# Refining an antibody Fv against an Opitutae antibiotic biosynthesis monooxygenase

Target monooxygenase: MSHIVILEGSVPTDKLEACVELFAKNRLADTKTYDGCQSCLGAVNKSESVITLWTQWESAEHFDRYMEWRTERGDFAEVLSYFIGEPRITRSKLFFS

Starting Fv: VH: DVQLQESGPSLVKPSQTLSLTCSVTGDTDTFFRWSWIRKFPGNRLEYMGYVLSNGATSYNPSLKSRISITRDTSKNQYYLDLNSVTTEDTATYYCANQAQGYWGQGTLVTVSA VL: DIVLTQSPATLSVTPGNSVSLSCRASQSVMSFLHWYQQKSHESPRLLIKYADRRESGIPSRFRGRGRGTRFRLSINSVETEDFGMYFCQQDHLTPDTFGGGTKLEIK

In silico complex, binder last:
Amino acid sequence: MSHIVILEGSVPTDKLEACVELFAKNRLADTKTYDGCQSCLGAVNKSESVITLWTQWESAEHFDRYMEWRTERGDFAEVLSYFIGEPRITRSKLFFS
Amino acid sequence: DVQLQESGPSLVKPSQTLSLTCSVTGDTDTFFRWSWIRKFPGNRLEYMGYVLSNGATSYNPSLKSRISITRDTSKNQYYLDLNSVTTEDTATYYCANQAQGYWGQGTLVTVSA
Amino acid sequence: DIVLTQSPATLSVTPGNSVSLSCRASQSVMSFLHWYQQKSHESPRLLIKYADRRESGIPSRFRGRGRGTRFRLSINSVETEDFGMYFCQQDHLTPDTFGGGTKLEIK
């Protein structure tokens, strides 16, 4: 059963546009390329300066391997550093699409 | 637009420390990743390492005992220190923000007695 | 370290003809393989990311393909401004590594 991971958080208003571009061109492009990623969506609420990332994985194990990879590169800490405070991260099983 | 430019000595003696500066101008945002890459004579490229906006670093294991990459966000500058150089460290050194496709013009450093 | 082996080392071509450059990885890099062009006295210029995604402003005559361990960069109808060095680069596993390059020169 597909595994869904959603990350949502606030970004400083003056950095929002640059952050969206970086995520689209590099960080989410990486995620979309990693084995087991079935879908990778990014959304922005400009008025609230909030970014939401929606990713779908073949299984929880595929996501766990992806996270190990991202963590060992240091890229995950970099992603987190763009947000004010800690973003909310949730993991779920897909029940309808 | 973001522009990167390397600066530092063009000649360094063996056993000394090679120190280079990357100056960043334009729409500068401190969350960029800054990398150092060098090109040896004979066109071989080697990835040296990077520093993140939060100060975290990652280094090529082949250089780990000799390399330090640091930053001064107030000056928008990034630094490379390579200790105990030999003639094998002669190369053109580039700073880059690969995430956004920006490279400096490169600076040739010759290590010679 | 992942070794990227580029072939041929030198490729001589008459403008107007097409060429294909090879990059082989010592182990799978999935599609985390990127192509650069470097002309004399210039910085590397990114052409292709993720094996086949052409960067903005790169002419359509440049095409990348491959996945895993075998990758190719094709240049259809080579133009005089295309001569120079071409490097593949991987960032799947640390450290990032580059291929040894292919020199594209006029025949």

The site spanned two helical stretches of the target, roughly Ala18 to Thr33 and Trp69 to Tyr82, plus the loop residues Tyr34 and Asp35. The light chain covered Ala29 to Asp35 and Trp69, the heavy chain reached Leu22, Asp75, Glu78 and Tyr82, and both met Arg73.

Nothing here was measured: the structures were modeled, and every binding outcome is a prediction drawn from those models. Each design was compared with its parent, the best sequence up to that point. Numbering runs sequentially along each chain and follows no antibody scheme.

## CDR-L2 and the heavy-chain loops

The first design combined heavy F31L with light Y50L and D91G, and the predicted consequence was a large loss of binding. In the parent, heavy Phe31 lay against target Leu22 and Tyr82. Light Tyr50 covered target Ala29, Asp30 and Thr33 and hydrogen-bonded to Asp30, while light Asp91 bonded through its backbone to target Arg73. The variant had no reliable placement, so the damage could not be traced to one site.

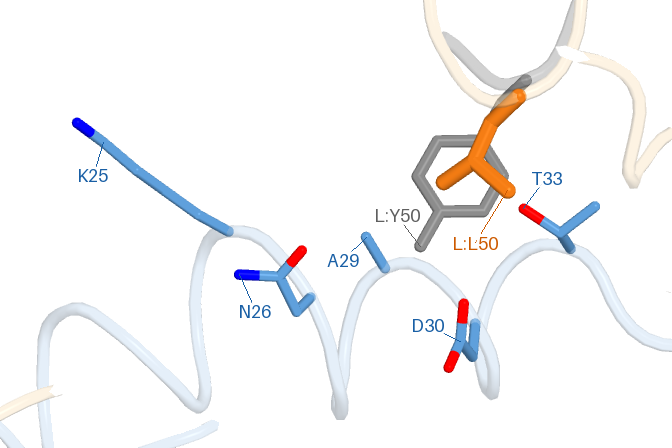
Light Y50L overlaid on the parent's pose near target Ala29, Asp30 and Thr33, with the old side chain gray, the new one orange and target residues blue. Throughout, dashed lines are the polar contacts of just the one model drawn; the text follows the consensus of the predictions, so the two can differ.

With heavy A99T, the Fv was predicted to bind about as well as the parent. Alanine and threonine both only grazed target Asn26, so the added hydroxyl and methyl apparently found little to do. The parent stayed.

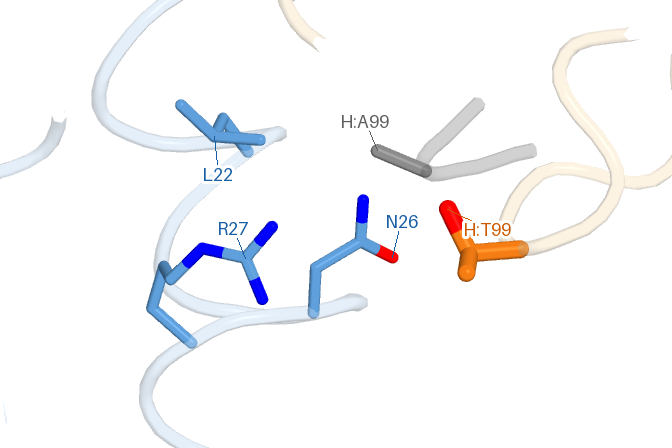
Heavy A99T beside target Leu22, Asn26 and Arg27.

Introducing heavy F31L with light Y50I lowered the predicted affinity. Heavy Leu31 lost target Leu22 and only brushed Tyr82. Light Ile50 still covered target Ala29, Asp30 and Thr33, but had no hydroxyl to bond with Asp30, and light Phe32 came off target Thr33. New polar contacts elsewhere, including a salt bridge from light Asp91 to target Arg73, did not compensate.

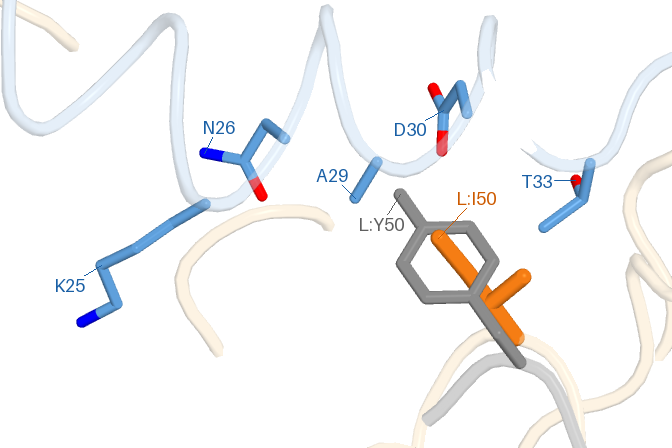
Light Y50I near target Ala29, Asp30 and Thr33.

## CDR-L1 and CDR-L3 around target Tyr34 and Trp69

According to the model, light H92W probably cut affinity sharply. His92 had rested on target Trp69 and hydrogen-bonded to it through the backbone. With tryptophan, no dependable complex emerged, perhaps because the double ring was too large for that space.

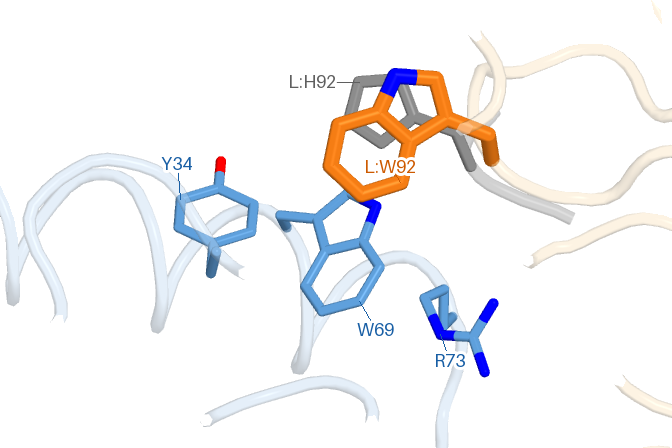
Light H92W among target Tyr34, Trp69 and Arg73.

For light M30Q, the computed effect was a gain in binding. Methionine had simply packed against target Tyr34 and Asp35. Glutamine kept that packing and added hydrogen bonds to both the backbone and side chain of Asp35. An amide of similar length likely suited this acidic loop better than a thioether. Light Arg53 also picked up target Lys32, and light His92 picked up Tyr34. This design became the parent.

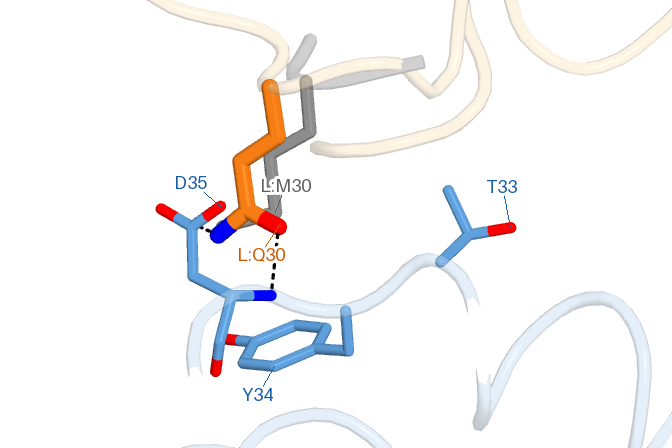
Light M30Q next to target Thr33, Tyr34 and Asp35.

Carrying heavy F31L and light H92F, the next design was predicted to bind more tightly. Heavy position 31 was by now marginal, trading a faint touch on target Tyr82 for one on Leu22. In this parent, light His92 packed only on target Tyr34, whereas phenylalanine packed on both Tyr34 and Trp69 and kept the backbone bond to Trp69. A single nonpolar ring plausibly fitted between those aromatics, although neither substitution was tested alone. Both were carried forward.

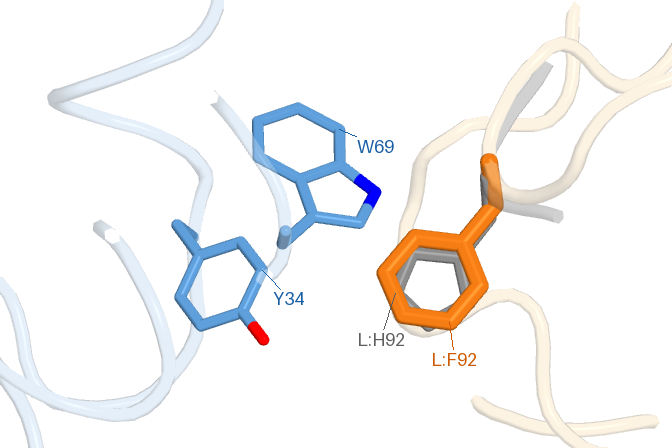
Light H92F with target Tyr34 and Trp69.

## Both chains along the helix ending at target Thr33

Making heavy F32Y and light Y50K together greatly reduced the expected affinity. Heavy Tyr32 kept the packing on target Leu22 and Asn26, reached Arg27 and hydrogen-bonded to Asn26. Light Lys50 formed a salt bridge with target Asp30 but lost Ala29. The new contacts looked attractive and do not explain so large a drop. Possibly a flexible lysine was a poor substitute for a flat ring, or the heavy-chain hydroxyl was costly to bury.

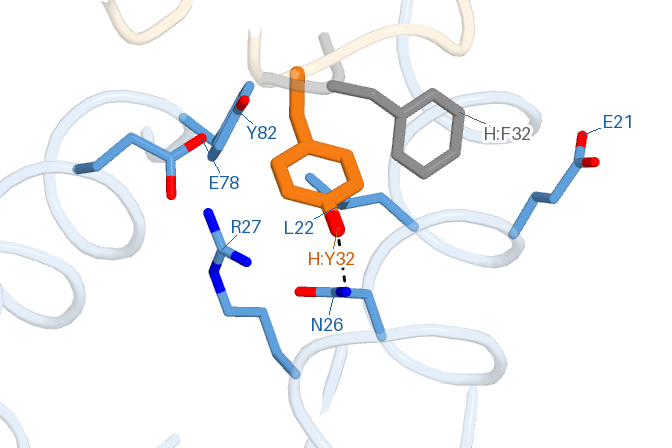
Heavy F32Y near target Leu22, Asn26 and Arg27.

The model suggested that light S31Y weakened binding. Tyrosine packed on target Thr33, which serine had hardly reached, but across the interface heavy Ser53 lost its hydrogen bond to target Tyr82. The ring may have gained its local contact at the expense of the overall fit.

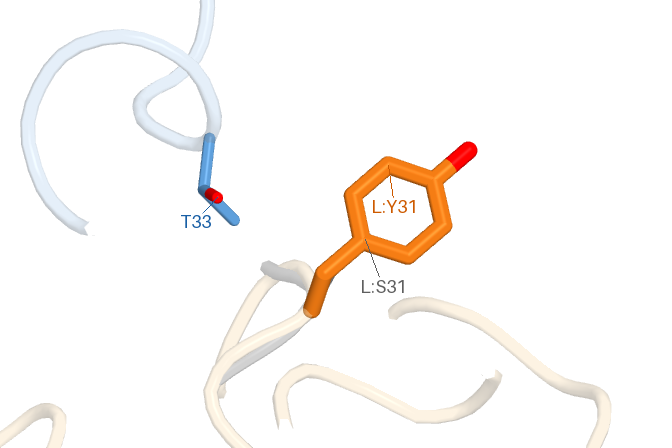
Light S31Y beside target Thr33.

Heavy Q100R with light Y50K and F92S brought a steep predicted loss. Heavy Gln100 had made no lasting contact, but the light substitutions removed the ring over target Asp30 and the ring against Tyr34 and Trp69. The complex could not be modeled with confidence, and losing both aromatic surfaces was a plausible cause.

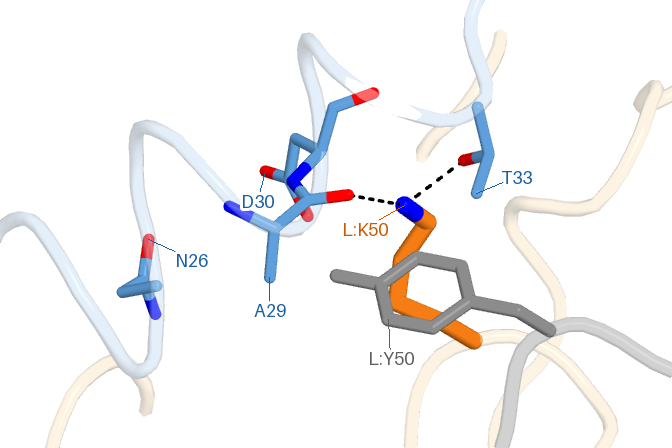
Light Y50K near target Ala29, Asp30 and Thr33.

## CDR-H1, CDR-H2 and their light-chain partners

With heavy R33F and light Q30V and S31N, the Fv was expected to bind far more loosely. Heavy Arg33 had formed a salt bridge with target Asp75, despite sitting near the like charges of Arg27 and Arg73. Phenylalanine could not make that bridge, and valine could not reproduce the side-chain bonds from light Gln30 to target Asp35. Light Ser31 had contributed little. No trustworthy pose was available to separate these effects.

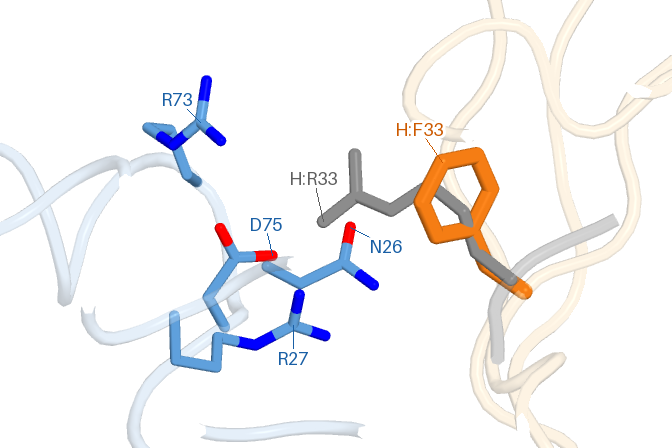
Heavy R33F overlaid on the parent's pose near target Arg27, Arg73 and Asp75.

Putting in heavy D29F and L52I with light D91E decreased the computed affinity. Locally, little seemed amiss: heavy Phe29 gained packing on target Ala18, heavy Ile52 stayed on Glu78, and light Glu91 kept the backbone bond to Arg73. However, heavy Ser53 lost its hydrogen bonds to target Glu78 and Tyr82. The β-branched isoleucine next door may have disturbed it, though any of the substitutions could have been responsible.

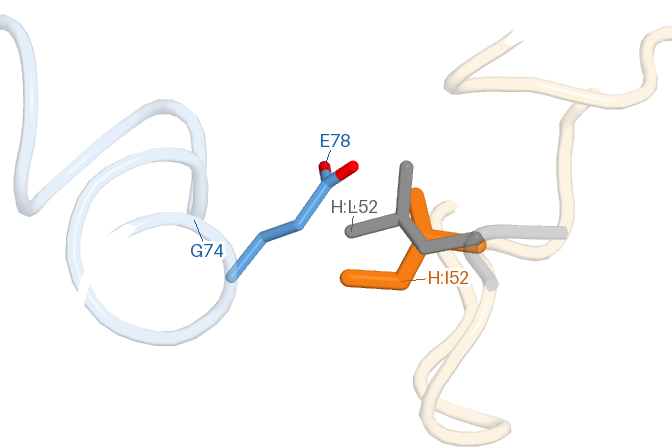
Heavy L52I beside target Gly74 and Glu78.

In the model, heavy L31F with Q100M left affinity roughly unchanged. The restored Phe31 packed on target Lys15, Cys19 and Tyr82, Met100 reached Glu21 and Lys25, and heavy Arg33 gained a salt bridge to Glu78. Heavy Ser53 again lost its bonds to Glu78 and Tyr82, so gains and losses may have cancelled. The parent, with heavy Leu31 and Gln100, was retained.

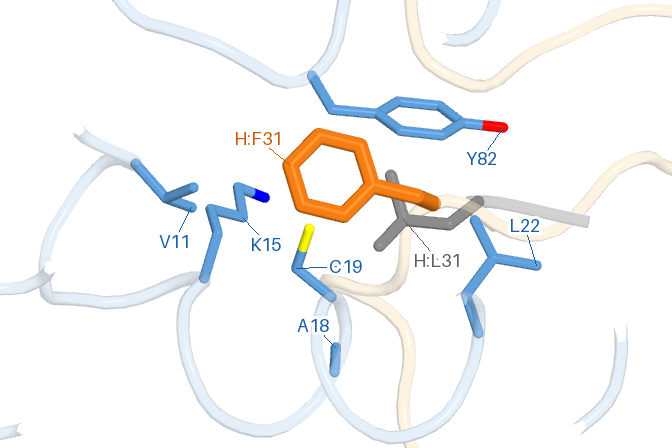
Heavy L31F among target Lys15, Cys19, Leu22 and Tyr82.

## The light-chain face over target Ala29 to Asp35

For light F32N, Y50E and F92R together, the predicted result was a major loss. Phe32 had touched target Asp30, Thr33, Tyr34 and Trp69, linking the patches covered by light Tyr50 and Phe92. All three rings gave way to polar side chains, including an acid where the tyrosine had faced Asp30. The model found no convincing arrangement, consistent with this aromatic cluster forming the core of the interface.

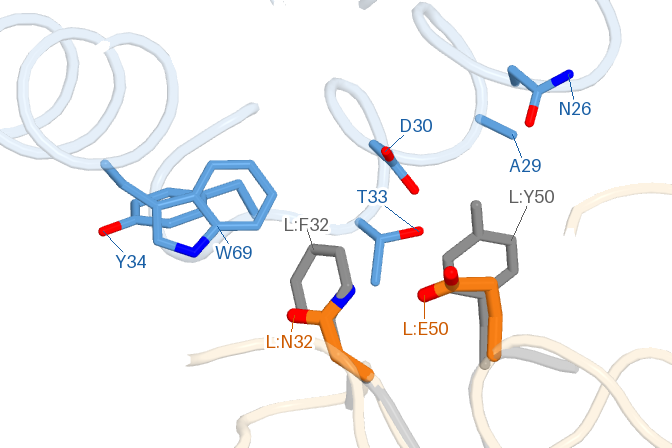
Light Y50E and F32N overlaid on the parent's pose near target Asp30, Thr33, Tyr34 and Trp69.

Light Q30F gave an Fv predicted to bind much more weakly, again without a reliable pose. Phenylalanine could not replace glutamine's hydrogen bonds to target Asp35. Methionine had been accommodated without them, so the rigid bulk of the ring probably mattered too.

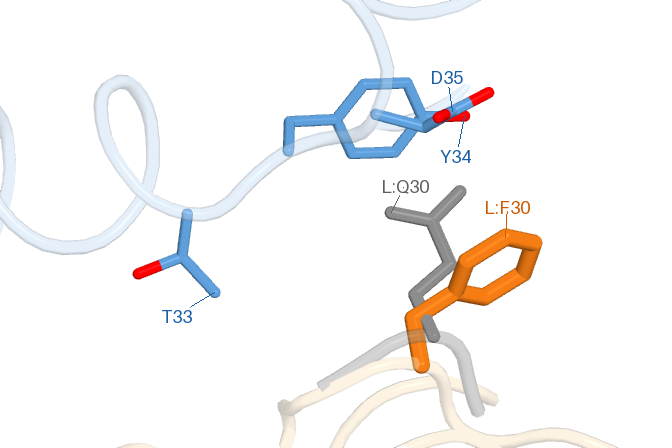
Light Q30F next to target Thr33, Tyr34 and Asp35.

Introducing light Y50D lowered the modeled affinity. Tyrosine's packing and hydrogen bond disappeared, leaving a carboxylate close to that of target Asp30, where it was likely repelled. Light Ser31, Arg53 and Arg67 found new hydrogen bonds, but light Phe32 left target Thr33 and heavy Ser53 lost its bonds to Glu78 and Tyr82.

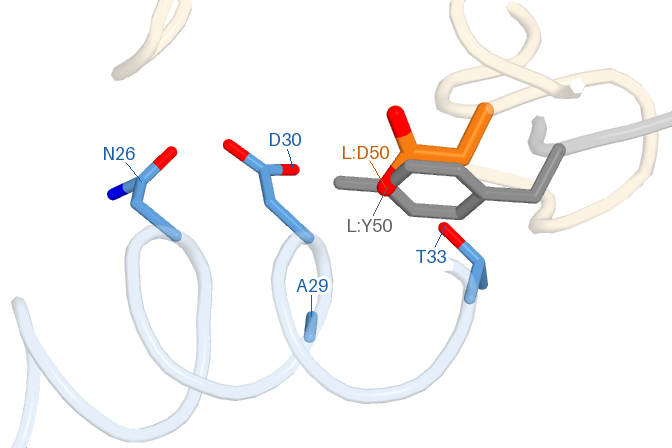
Light Y50D near target Ala29, Asp30 and Thr33.

By the model's estimate, heavy D29K and R33W with light F32Y probably reduced affinity severely. Heavy Asp29 had only skimmed target Ala18. The other substitutions removed the heavy Arg33 bridge to target Asp75 and added a hydroxyl to the closely surrounded light Phe32. Either might have been disruptive, but the pose was too uncertain to tell.

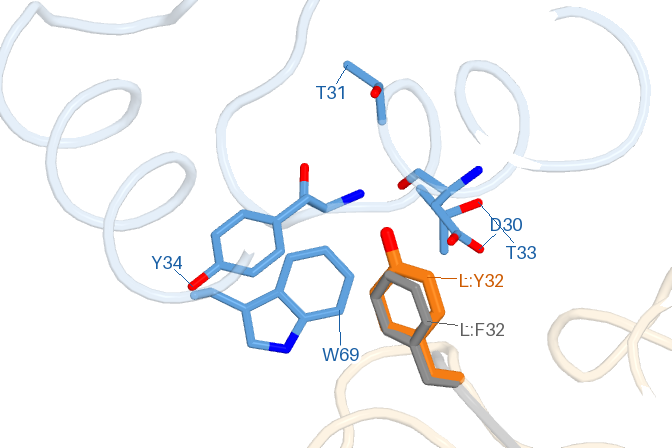
Light F32Y overlaid on the parent's pose among target Asp30, Thr33, Tyr34 and Trp69.

The computed consequence of light Y50V was weaker binding. Valine made only glancing contact with target Asp30 and Thr33, and the Fv shifted. Despite some new contacts, heavy Phe32 lost target Leu22, and heavy Leu52 and Ser53 lost their packing and hydrogen bond, respectively, at Glu78. Since valine is neutral, this suggested that tyrosine's reach and hydroxyl mattered beyond merely avoiding a negative charge.

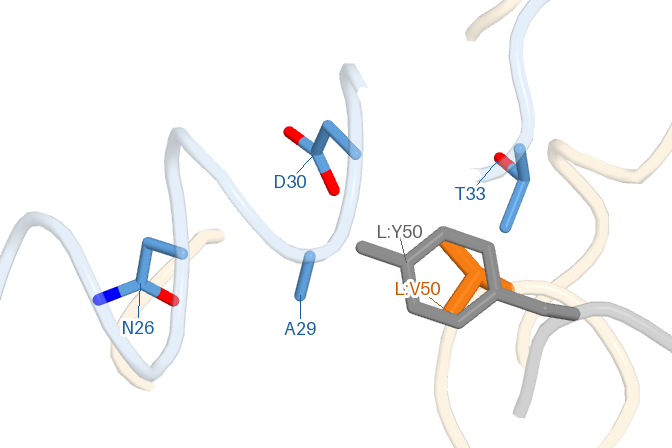
Light Y50V near target Ala29, Asp30 and Thr33.

## The CDR-H1 and CDR-L1 edges

With heavy D29R and light S31R and D96L, the Fv was predicted to bind more tightly. Heavy Arg29 packed on target Ala18 and light Arg31 on Thr33, where the old residues had barely reached. Light position 96 made no persistent contact before or after. Light Asp91 gained a salt bridge to target Arg73, while heavy Arg33 lost its bridge to Asp75 and heavy Tyr50 its bond to the Arg73 backbone.

Removing two acids and adding two arginines may have suited a site rich in carboxylates, although neither arginine formed a salt bridge. No substitution could be credited individually, and all three were kept.

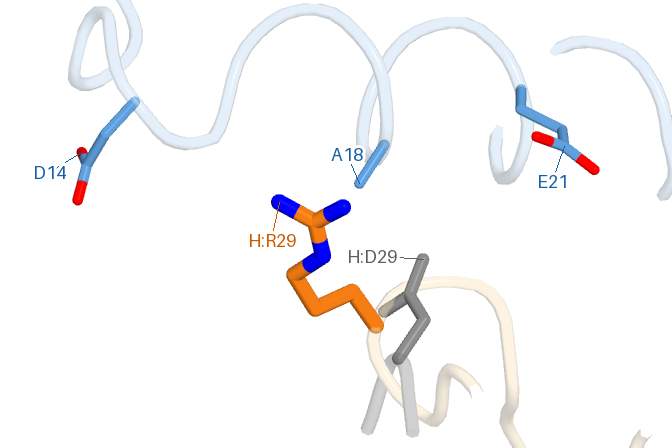
Heavy D29R near target Asp14, Ala18 and Glu21.

## The resulting interface

That design was the best overall, with a confidently modeled interface and predicted binding far better than at the start. It carried heavy D29R and F31L, and light M30Q, S31R, H92F and D96L.

Final Fv: VH: DVQLQESGPSLVKPSQTLSLTCSVTGDTRTLFRWSWIRKFPGNRLEYMGYVLSNGATSYNPSLKSRISITRDTSKNQYYLDLNSVTTEDTATYYCANQAQGYWGQGTLVTVSA VL: DIVLTQSPATLSVTPGNSVSLSCRASQSVQRFLHWYQQKSHESPRLLIKYADRRESGIPSRFRGRGRGTRFRLSINSVETEDFGMYFCQQDFLTPLTFGGGTKLEIK

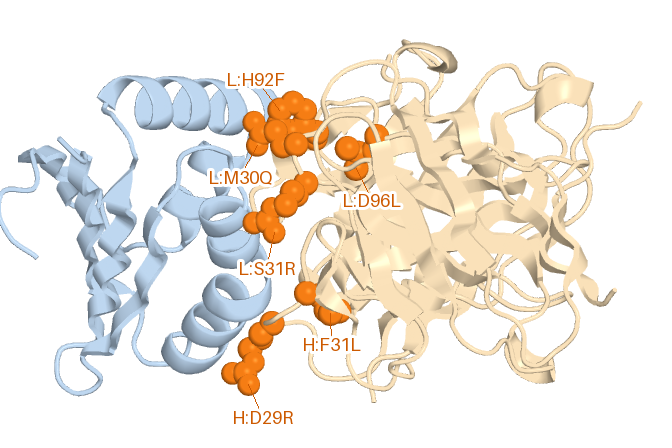
The whole final complex, with the target pale blue, the Fv pale orange and side chains that differ from the start as orange spheres.

The predictions favored an aromatic light-chain core: Tyr50 lying across target Ala29, Asp30 and Thr33 and bonding to Asp30, Phe32 spanning Asp30 to Trp69, and Phe92 against Tyr34 and Trp69. Beside it, they favored glutamine at light 30, hydrogen-bonding to target Asp35. Light Arg67 and Asp91 supplied salt bridges to target Asp35 and Arg73.

On the heavy side, the best model placed Phe32 on target Leu22, Asn26 and Arg27, Leu52 on Glu78, and the small, polar Ser53 bonded to Glu78 and Tyr82. Arginines at heavy 29 and light 31 were favored as part of a package with light Leu96, while heavy 31 and 99 appeared fairly tolerant.

The predictions argued most consistently against replacing light Tyr50, since every design that did so fell behind. They also disfavored tryptophan at light 92, phenylalanine at light 30 and tyrosine at light 31, and, less certainly, an aromatic in place of heavy Arg33. Added contacts were not enough by themselves: several designs gained them and still lost predicted affinity.